Nanobody mutants against a PqqD family protein

The starting design is a nanobody (VHH) modelled on a PqqD family protein from Pajaroellobacter abortibovis, which it contacts mostly through CDR3.

Target sequence: MRRNEVPIKIAQDVHARAFDEELIILDLNGGVYYALDPIGARIWEGITRNIPLEEIIEAISIDYDESKERVKEDTLLLIKELEDQKLVIHTPTALSG

Starting nanobody: EVQLVESGGGLVQAGGSLRLSCAASGFTFTILTATWYRQAPGKEREWVAAITNLGRARYADSVKGRFTISRDNSKNTVYLQMNSLKPEDTAVYYCNVLVVFPSGLQGQYWGQGTQVTVSS

Co-folded model of the target and the binder:
Amino acid sequence: MRRNEVPIKIAQDVHARAFDEELIILDLNGGVYYALDPIGARIWEGITRNIPLEEIIEAISIDYDESKERVKEDTLLLIKELEDQKLVIHTPTALSG
Amino acid sequence: EVQLVESGGGLVQAGGSLRLSCAASGFTFTILTATWYRQAPGKEREWVAAITNLGRARYADSVKGRFTISRDNSKNTVYLQMNSLKPEDTAVYYCNVLVVFPSGLQGQYWGQGTQVTVSS
């Protein structure tokens, strides 16, 4: 697994708009809509702002009074799914730079 | 990517029956709601039937008693059994599914449509 590698980034032609506390994602590549609940929306926002994953997890754990272990497990599962659906990508710093 | 494949359409005489299938594949997910729509030439798309993950079904008044929606979760497939077909049922039928992935991400997908033609 990568150590201190580049952050995860939103894929090209993927757009998101907040609606209340939820997030609606339009993937223009396939014309598919996705939705994230408020916690998922917060993870997405952290990714867009290049916030380190551990900081995203800690903030959610505190704000929702959930164990860090559970938040980490759920966050990693969501990130994996976002990658599988091609909504996010990882870009190693050496390759981009 | 999640793929929907609709099948079972065709030409049938009035009073006949057809069974439409909508098979979803690609990733691990749960279908929360599946909905059939139809669109006849020159008309707006019309809601036909829907079924929830708990198996509760609802129908448009125009098809109640003639159409039955069902699902087979082991195959990620939704069906529309259409009996006592009328020429007015002629349309392209579309499947729409709302799924949830194990991560909690939700996605909404449409099939390409399958033609149903009912002749008198």
């Amino acid at each position: 697994m990568r150590r201190n590698e580049v952050p995860i980034k939103i894929a090209q032609d993927v757009h998101a708009r907040a609606f209340d506390e939820e997030l609606i994602i339009l993937d223009l590549n396939g014309g598919v809509y996705y939705a994230l609940d408020p916690i998922g929306a917060r993870i997405w926002e952290g990714i867009t702002r290049n916030i380190p994953l551990e900081e995203i997890i800690e903030a959610i754990s505190i704000d929702y009074d959930e164990s860090k272990e559970r938040v980490k497990e759920d966050t990693l599962l969501l990130i994996k799914e976002l990658e599988d659906q091609k909504l996010v990508i990882h870009t190693p710093t050496a390759l981009s730079g | 990517e999640v793929q929907l494949v609709e099948s079972g359409g065709g030409l049938v005489q009035a009073g006949g029956s057809l069974r439409l299938s909508c098979a979803a594949s690609g990733f691990t997910f749960t279908i929360l709601t599946a909905t059939w729509y139809r669109q006849a030439p020159g008309k707006e798309r019309e809601w036909v039937a829907a079924i929830t993950n708990l198996g509760r079904a609802r129908y448009a008044d125009s098809v109640k008693g003639r159409f039955t929606i069902s699902r087979d979760n082991s195959k990620n497939t939704v069906y529309l059994q259409m009996n006592s077909l009328k020429p007015e049922d002629t349309a392209v039928y579309y499947c729409n599914v709302l799924v949830v992935f194990p991560s909690g991400l939700q996605g909404q997908y449409w099939g390409q449509g399958t033609q149903v033609t009912v002749s008198s």

Residues are numbered sequentially along each chain, not by an antibody scheme. In CDR3, the backbones of Q106 and Q108 hydrogen-bond to those of the target's strand residues A35 and Y33, and Y109 rests on the target's V32. The binder's L105 lies between the target's strand (Y34, L36) and helix (E81, L82). Along that helix, the binder's S103 meets L77, L78 and E81, its F101 meets E81 and Q85, and F27 from CDR1 meets D84 and Q85.

All structures and changes in binding here come from computation, not from measurement. Each mutant is built on the best design so far and compared with it.

1. What happens with F101->Y and P102->I in CDR3? Computed binding drops sharply, and no reliable pose emerges. F101 had packed against the target's E81 and Q85, while P102 only grazed L77 and E81. The added hydroxyl may fit poorly, or the loop may need proline's rigidity; the pair cannot tell us which.

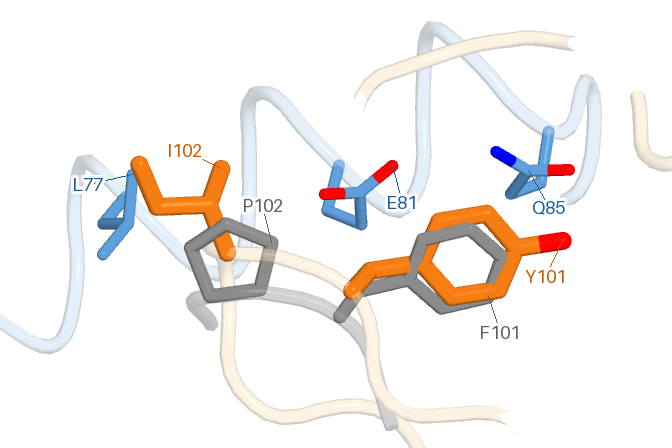
F101->Y and P102->I overlaid on the earlier pose, with old side chains gray, new ones orange and the target's L77, E81 and Q85 blue. Each close-up shows one of several predicted models, with close polar atoms joined by dashes; only those that persist from model to model count as bonds in the text.

2. How does the binder take L105->I with Q106->W? It comes out far behind in the prediction, with no trustworthy placement. L105's packing between strand and helix and Q106's backbone bond to the target's A35 are both at stake, and either mutation could be responsible.

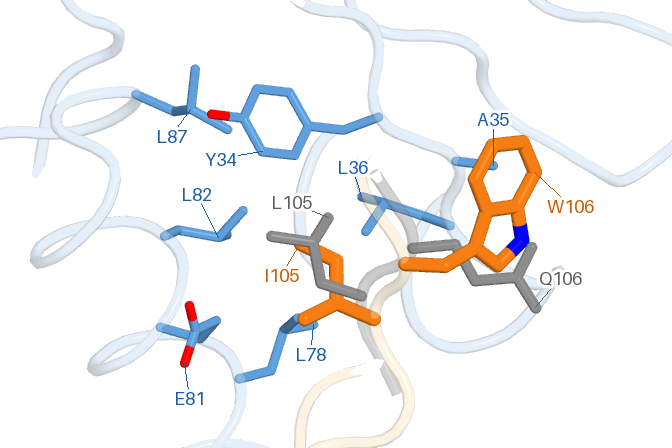
L105->I and Q106->W near the target's Y34, A35, L36 and L82.

3. And L105->I alone? The predicted loss is again large and the pose uncertain, so this mutation needs no help from tryptophan to do harm. Isoleucine is as hydrophobic as leucine but branches nearer the backbone, which suggests that the space among the target's Y34, L36, E81 and L82 selects for shape.

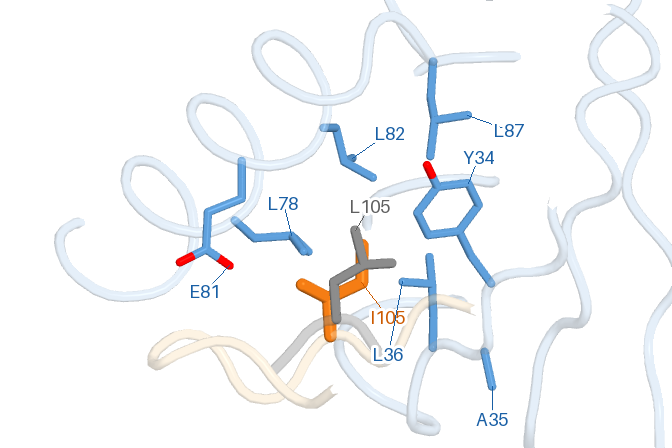
L105->I among the target's Y34, L36, E81 and L82.

4. What about a charge there, L105->R? Computed binding falls a long way, without a dependable pose. Although the target's acidic E81 is nearby, leucine's other neighbors are largely hydrophobic and probably accommodate a long, charged side chain poorly.

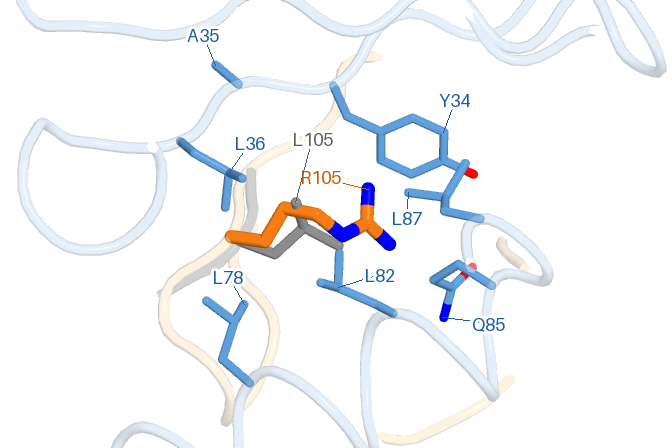
L105->R overlaid on the earlier pose, near the target's Y34, L36 and L82.

5. What does Q108->L do in CDR3? Computed binding goes up, and this becomes the best design so far. The backbone hydrogen bond to the target's Y33 remains and no new contact appears, so the contacts leave the gain unexplained. Leucine may simply suit this stretch of the loop better than polar glutamine.

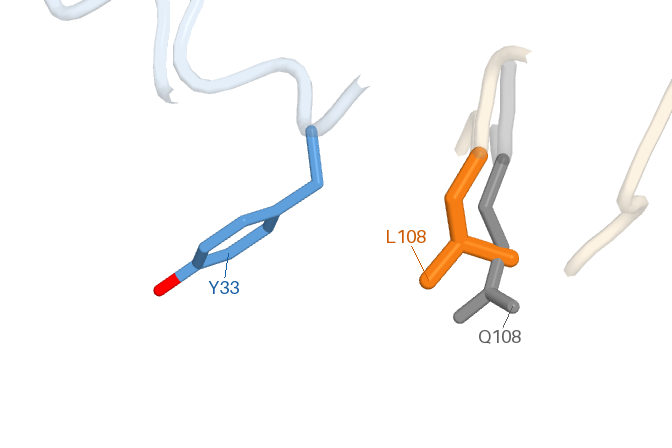
Q108->L beside the target's Y33.

6. How does a ring fare at the same place, L108->F? It comes out behind in the prediction, and leucine stays. Phenylalanine keeps the backbone bond and adds packing on the target's Y33, but its bulk may carry a cost that outweighs the extra contact.

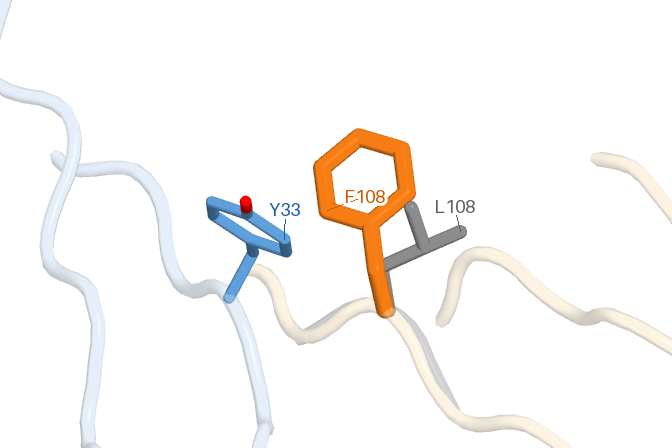
L108->F beside the target's Y33.

7. What follows from L105->I with G107->L? A large predicted loss, with no convincing pose. The binder's G107 had only brushed the target's Y33 and Y34, and a side chain there might crowd the strand. Since L105->I was already damaging alone, this mutant says little about glycine.

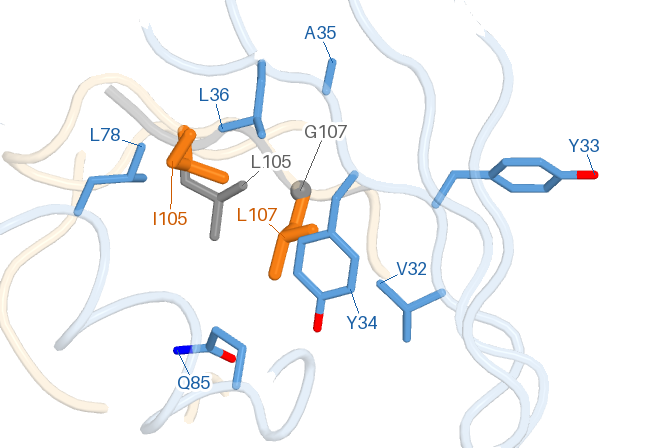
L105->I and G107->L overlaid on the earlier pose, near the target's Y33, Y34 and L36.

8. What is the effect of T52->D in CDR2? The mutant comes out ahead in the prediction and is carried forward with L108. Neither threonine nor aspartate holds a steady contact with the target. Elsewhere, the binder's S103 gains hydrogen bonds to the target's E81, including a backbone one, and Y109 gains one to the target's Q85. The effect seems indirect, perhaps a shift in how CDR3 settles.

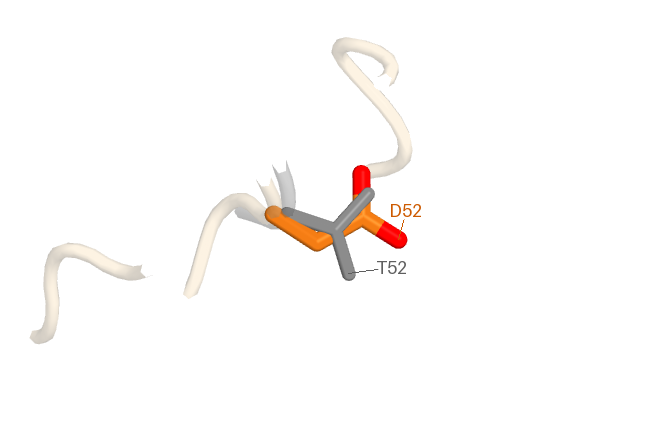
T52->D, with no target residue close enough to be drawn.

9. How do F27->L in CDR1 and L108->I in CDR3 fare together? Computed binding goes down. L27 loses the hold that phenylalanine had on the target's D84 and Q85, and the binder's Y109 stops packing on Y34. I108 keeps the backbone bond to the target's Y33 and now packs on it too. The lost contacts are a plausible cause, though neither mutation is tested alone.

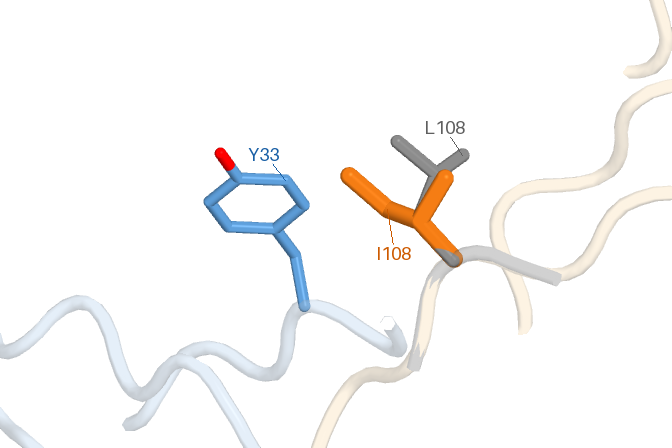
L108->I, one of the two mutations, beside the target's Y33.

10. What does F101->L change? It brings a large predicted loss. Leucine still touches the target's E81 but no longer Q85, suggesting that the broad ring is better able to span these neighboring turns of the helix.

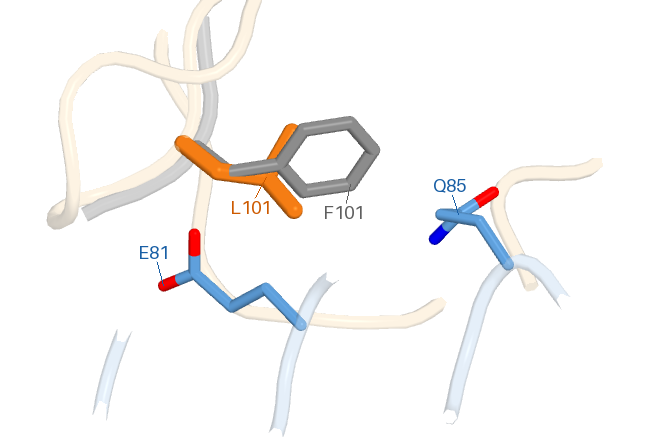
F101->L beside the target's E81 and Q85.

11. Where does L105->T leave the design? Far behind in the prediction, and without a credible pose. Threonine branches early like isoleucine and is also shorter and more polar, so it probably cannot fill leucine's place against the target's Y34, L36 and L82.

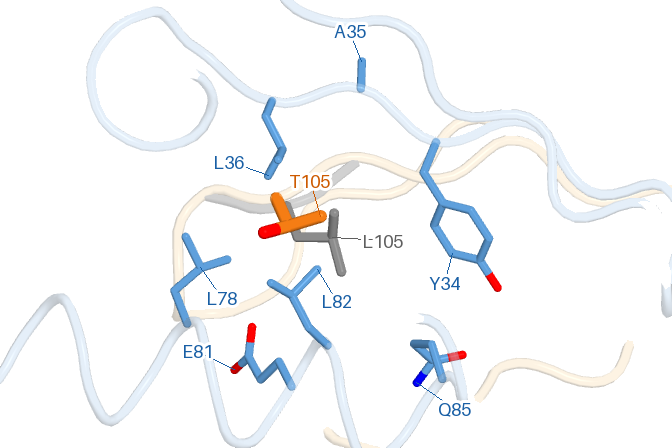
L105->T overlaid on the earlier pose, near the target's Y34, L36 and L82.

12. What comes of A57->S in CDR2 with Q106->R in CDR3? There is a predicted gain, and both mutations join L108 and D52 in the best design so far. R106 keeps the backbone bond to the target's A35, packs on that residue and forms a salt bridge with the target's E22. Position 57 has no steady target contact before or after. The new charge pair is the likelier explanation, but it is not isolated.

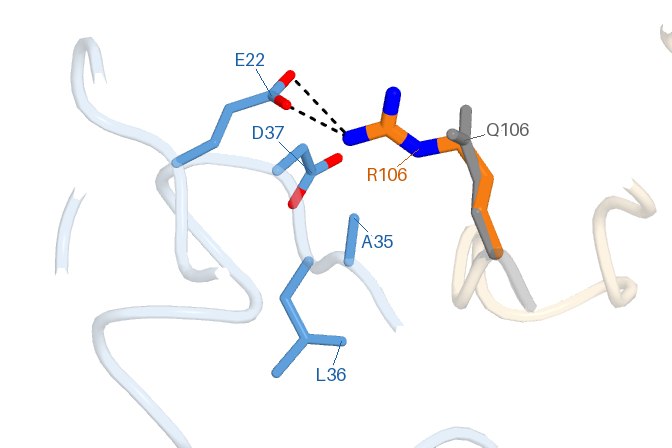
Q106->R near the target's E22, A35, L36 and D37.

13. How about G107->D? Computed binding goes down steeply, and the pose becomes unreliable. Glycine hardly touches the target's Y33 and Y34, yet it sits between the binder residues that pair with the target's strand. That spot may lack room for a side chain, particularly a charged one, or may need glycine's backbone freedom.

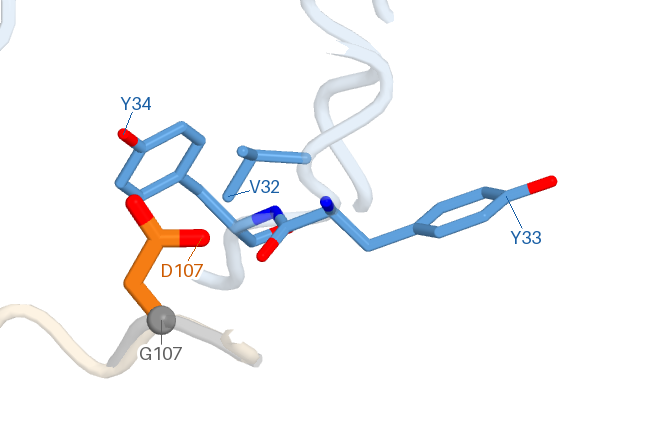
G107->D overlaid on the earlier pose, by the target's V32, Y33 and Y34.

14. What do P102->D and L105->P do together? The prediction puts them far behind, with no settled pose. Aspartate brings negative charge near the target's E81, while proline removes leucine's reach toward Y34, L36 and L82 and constrains the backbone. Either could account for the result.

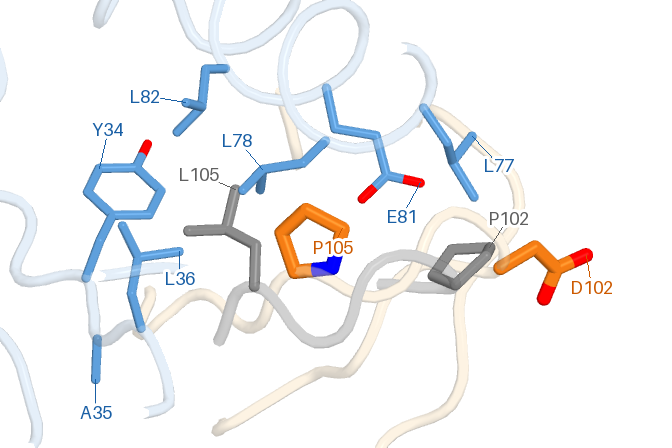
P102->D and L105->P overlaid on the earlier pose, near the target's Y34, L36, L77 and E81.

15. And L105->S with Y109->I? The predicted loss is large, and the binder cannot be placed with confidence. Serine offers little of leucine's hydrophobic surface. Isoleucine lacks both the ring that packed on the target's V32 and Y34 and the hydroxyl available for hydrogen bonds to Y34 and Q85. Their separate costs are unknown.

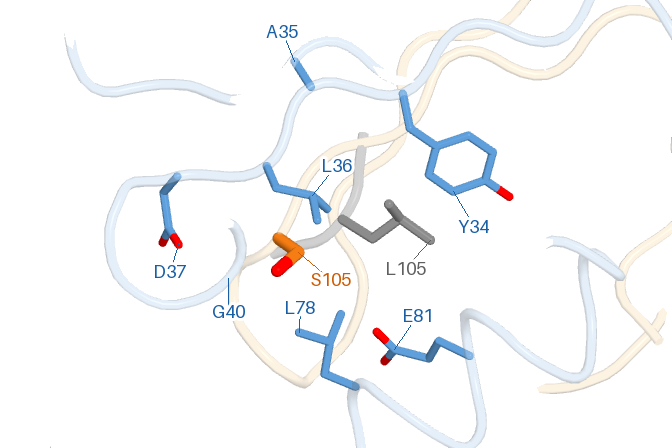
L105->S, one of the two mutations, near the target's Y34, L36 and E81.

16. What happens when F101->L is paired with Y109->F? Computed binding declines. L101 again keeps the target's E81 and loses Q85, while F109 retains the packing on V32 and Y34 but loses the hydrogen bonds to Y34 and Q85. The loss is milder than for F101->L alone, but that mutant had a different parent, so the effect of removing the hydroxyl remains unclear.

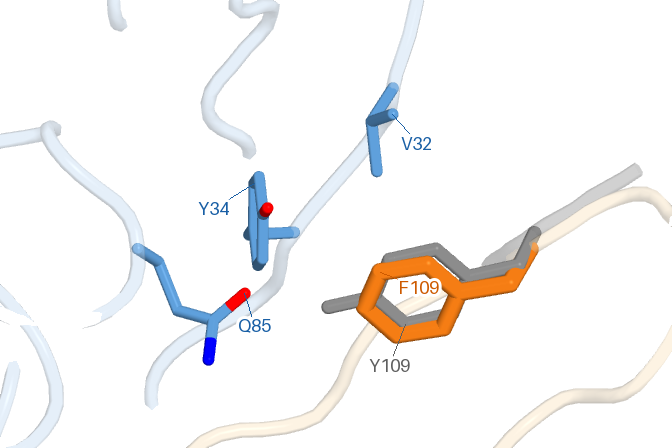
Y109->F, one of the two mutations, with the target's V32, Y34 and Q85.

The best design overall is mutant 12, carrying T52->D, A57->S, Q106->R and Q108->L. It comes out far ahead of the start in the prediction, with a confidently modelled interface.

Final nanobody: EVQLVESGGGLVQAGGSLRLSCAASGFTFTILTATWYRQAPGKEREWVAAIDNLGRSRYADSVKGRFTISRDNSKNTVYLQMNSLKPEDTAVYYCNVLVVFPSGLRGLYWGQGTQVTVSS

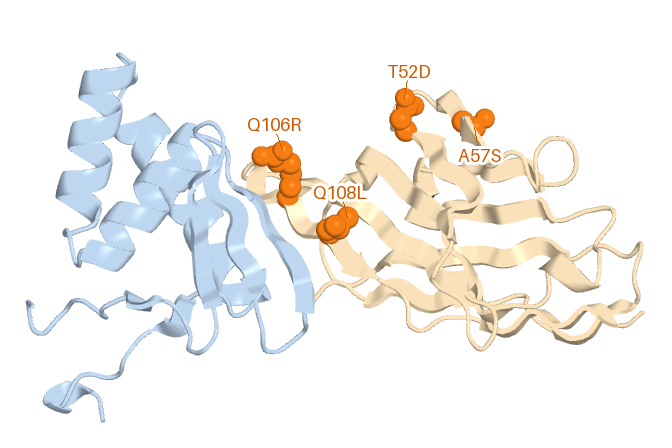
The final complex, with the target pale blue, the binder pale orange and side chains that differ from the start as orange spheres.

The predictions favor a CDR3 that pairs its backbone with the target's Y33 and A35 and sets L105 between strand and helix. Isoleucine, arginine and threonine at 105 each cause a large predicted loss alone, so both shape and hydrophobicity seem to matter. Along the target's helix, the favored binder has F101 across E81 and Q85, S103 hydrogen-bonding to E81 and, on evidence from a paired mutation only, F27 against D84 and Q85.

Along the strand, the predictions favor leucine over glutamine or phenylalanine at binder position 108, and glycine over aspartate at 107. R106 facing the target's E22 and Y109 against V32, Y34 and Q85 also belong to the favored design, though neither is tested alone. Away from the interface, D52 improves computed binding. The changes to avoid are replacing L105, putting aspartate at 107, shrinking F101 to leucine and adding bulk at 108 merely to gain contact.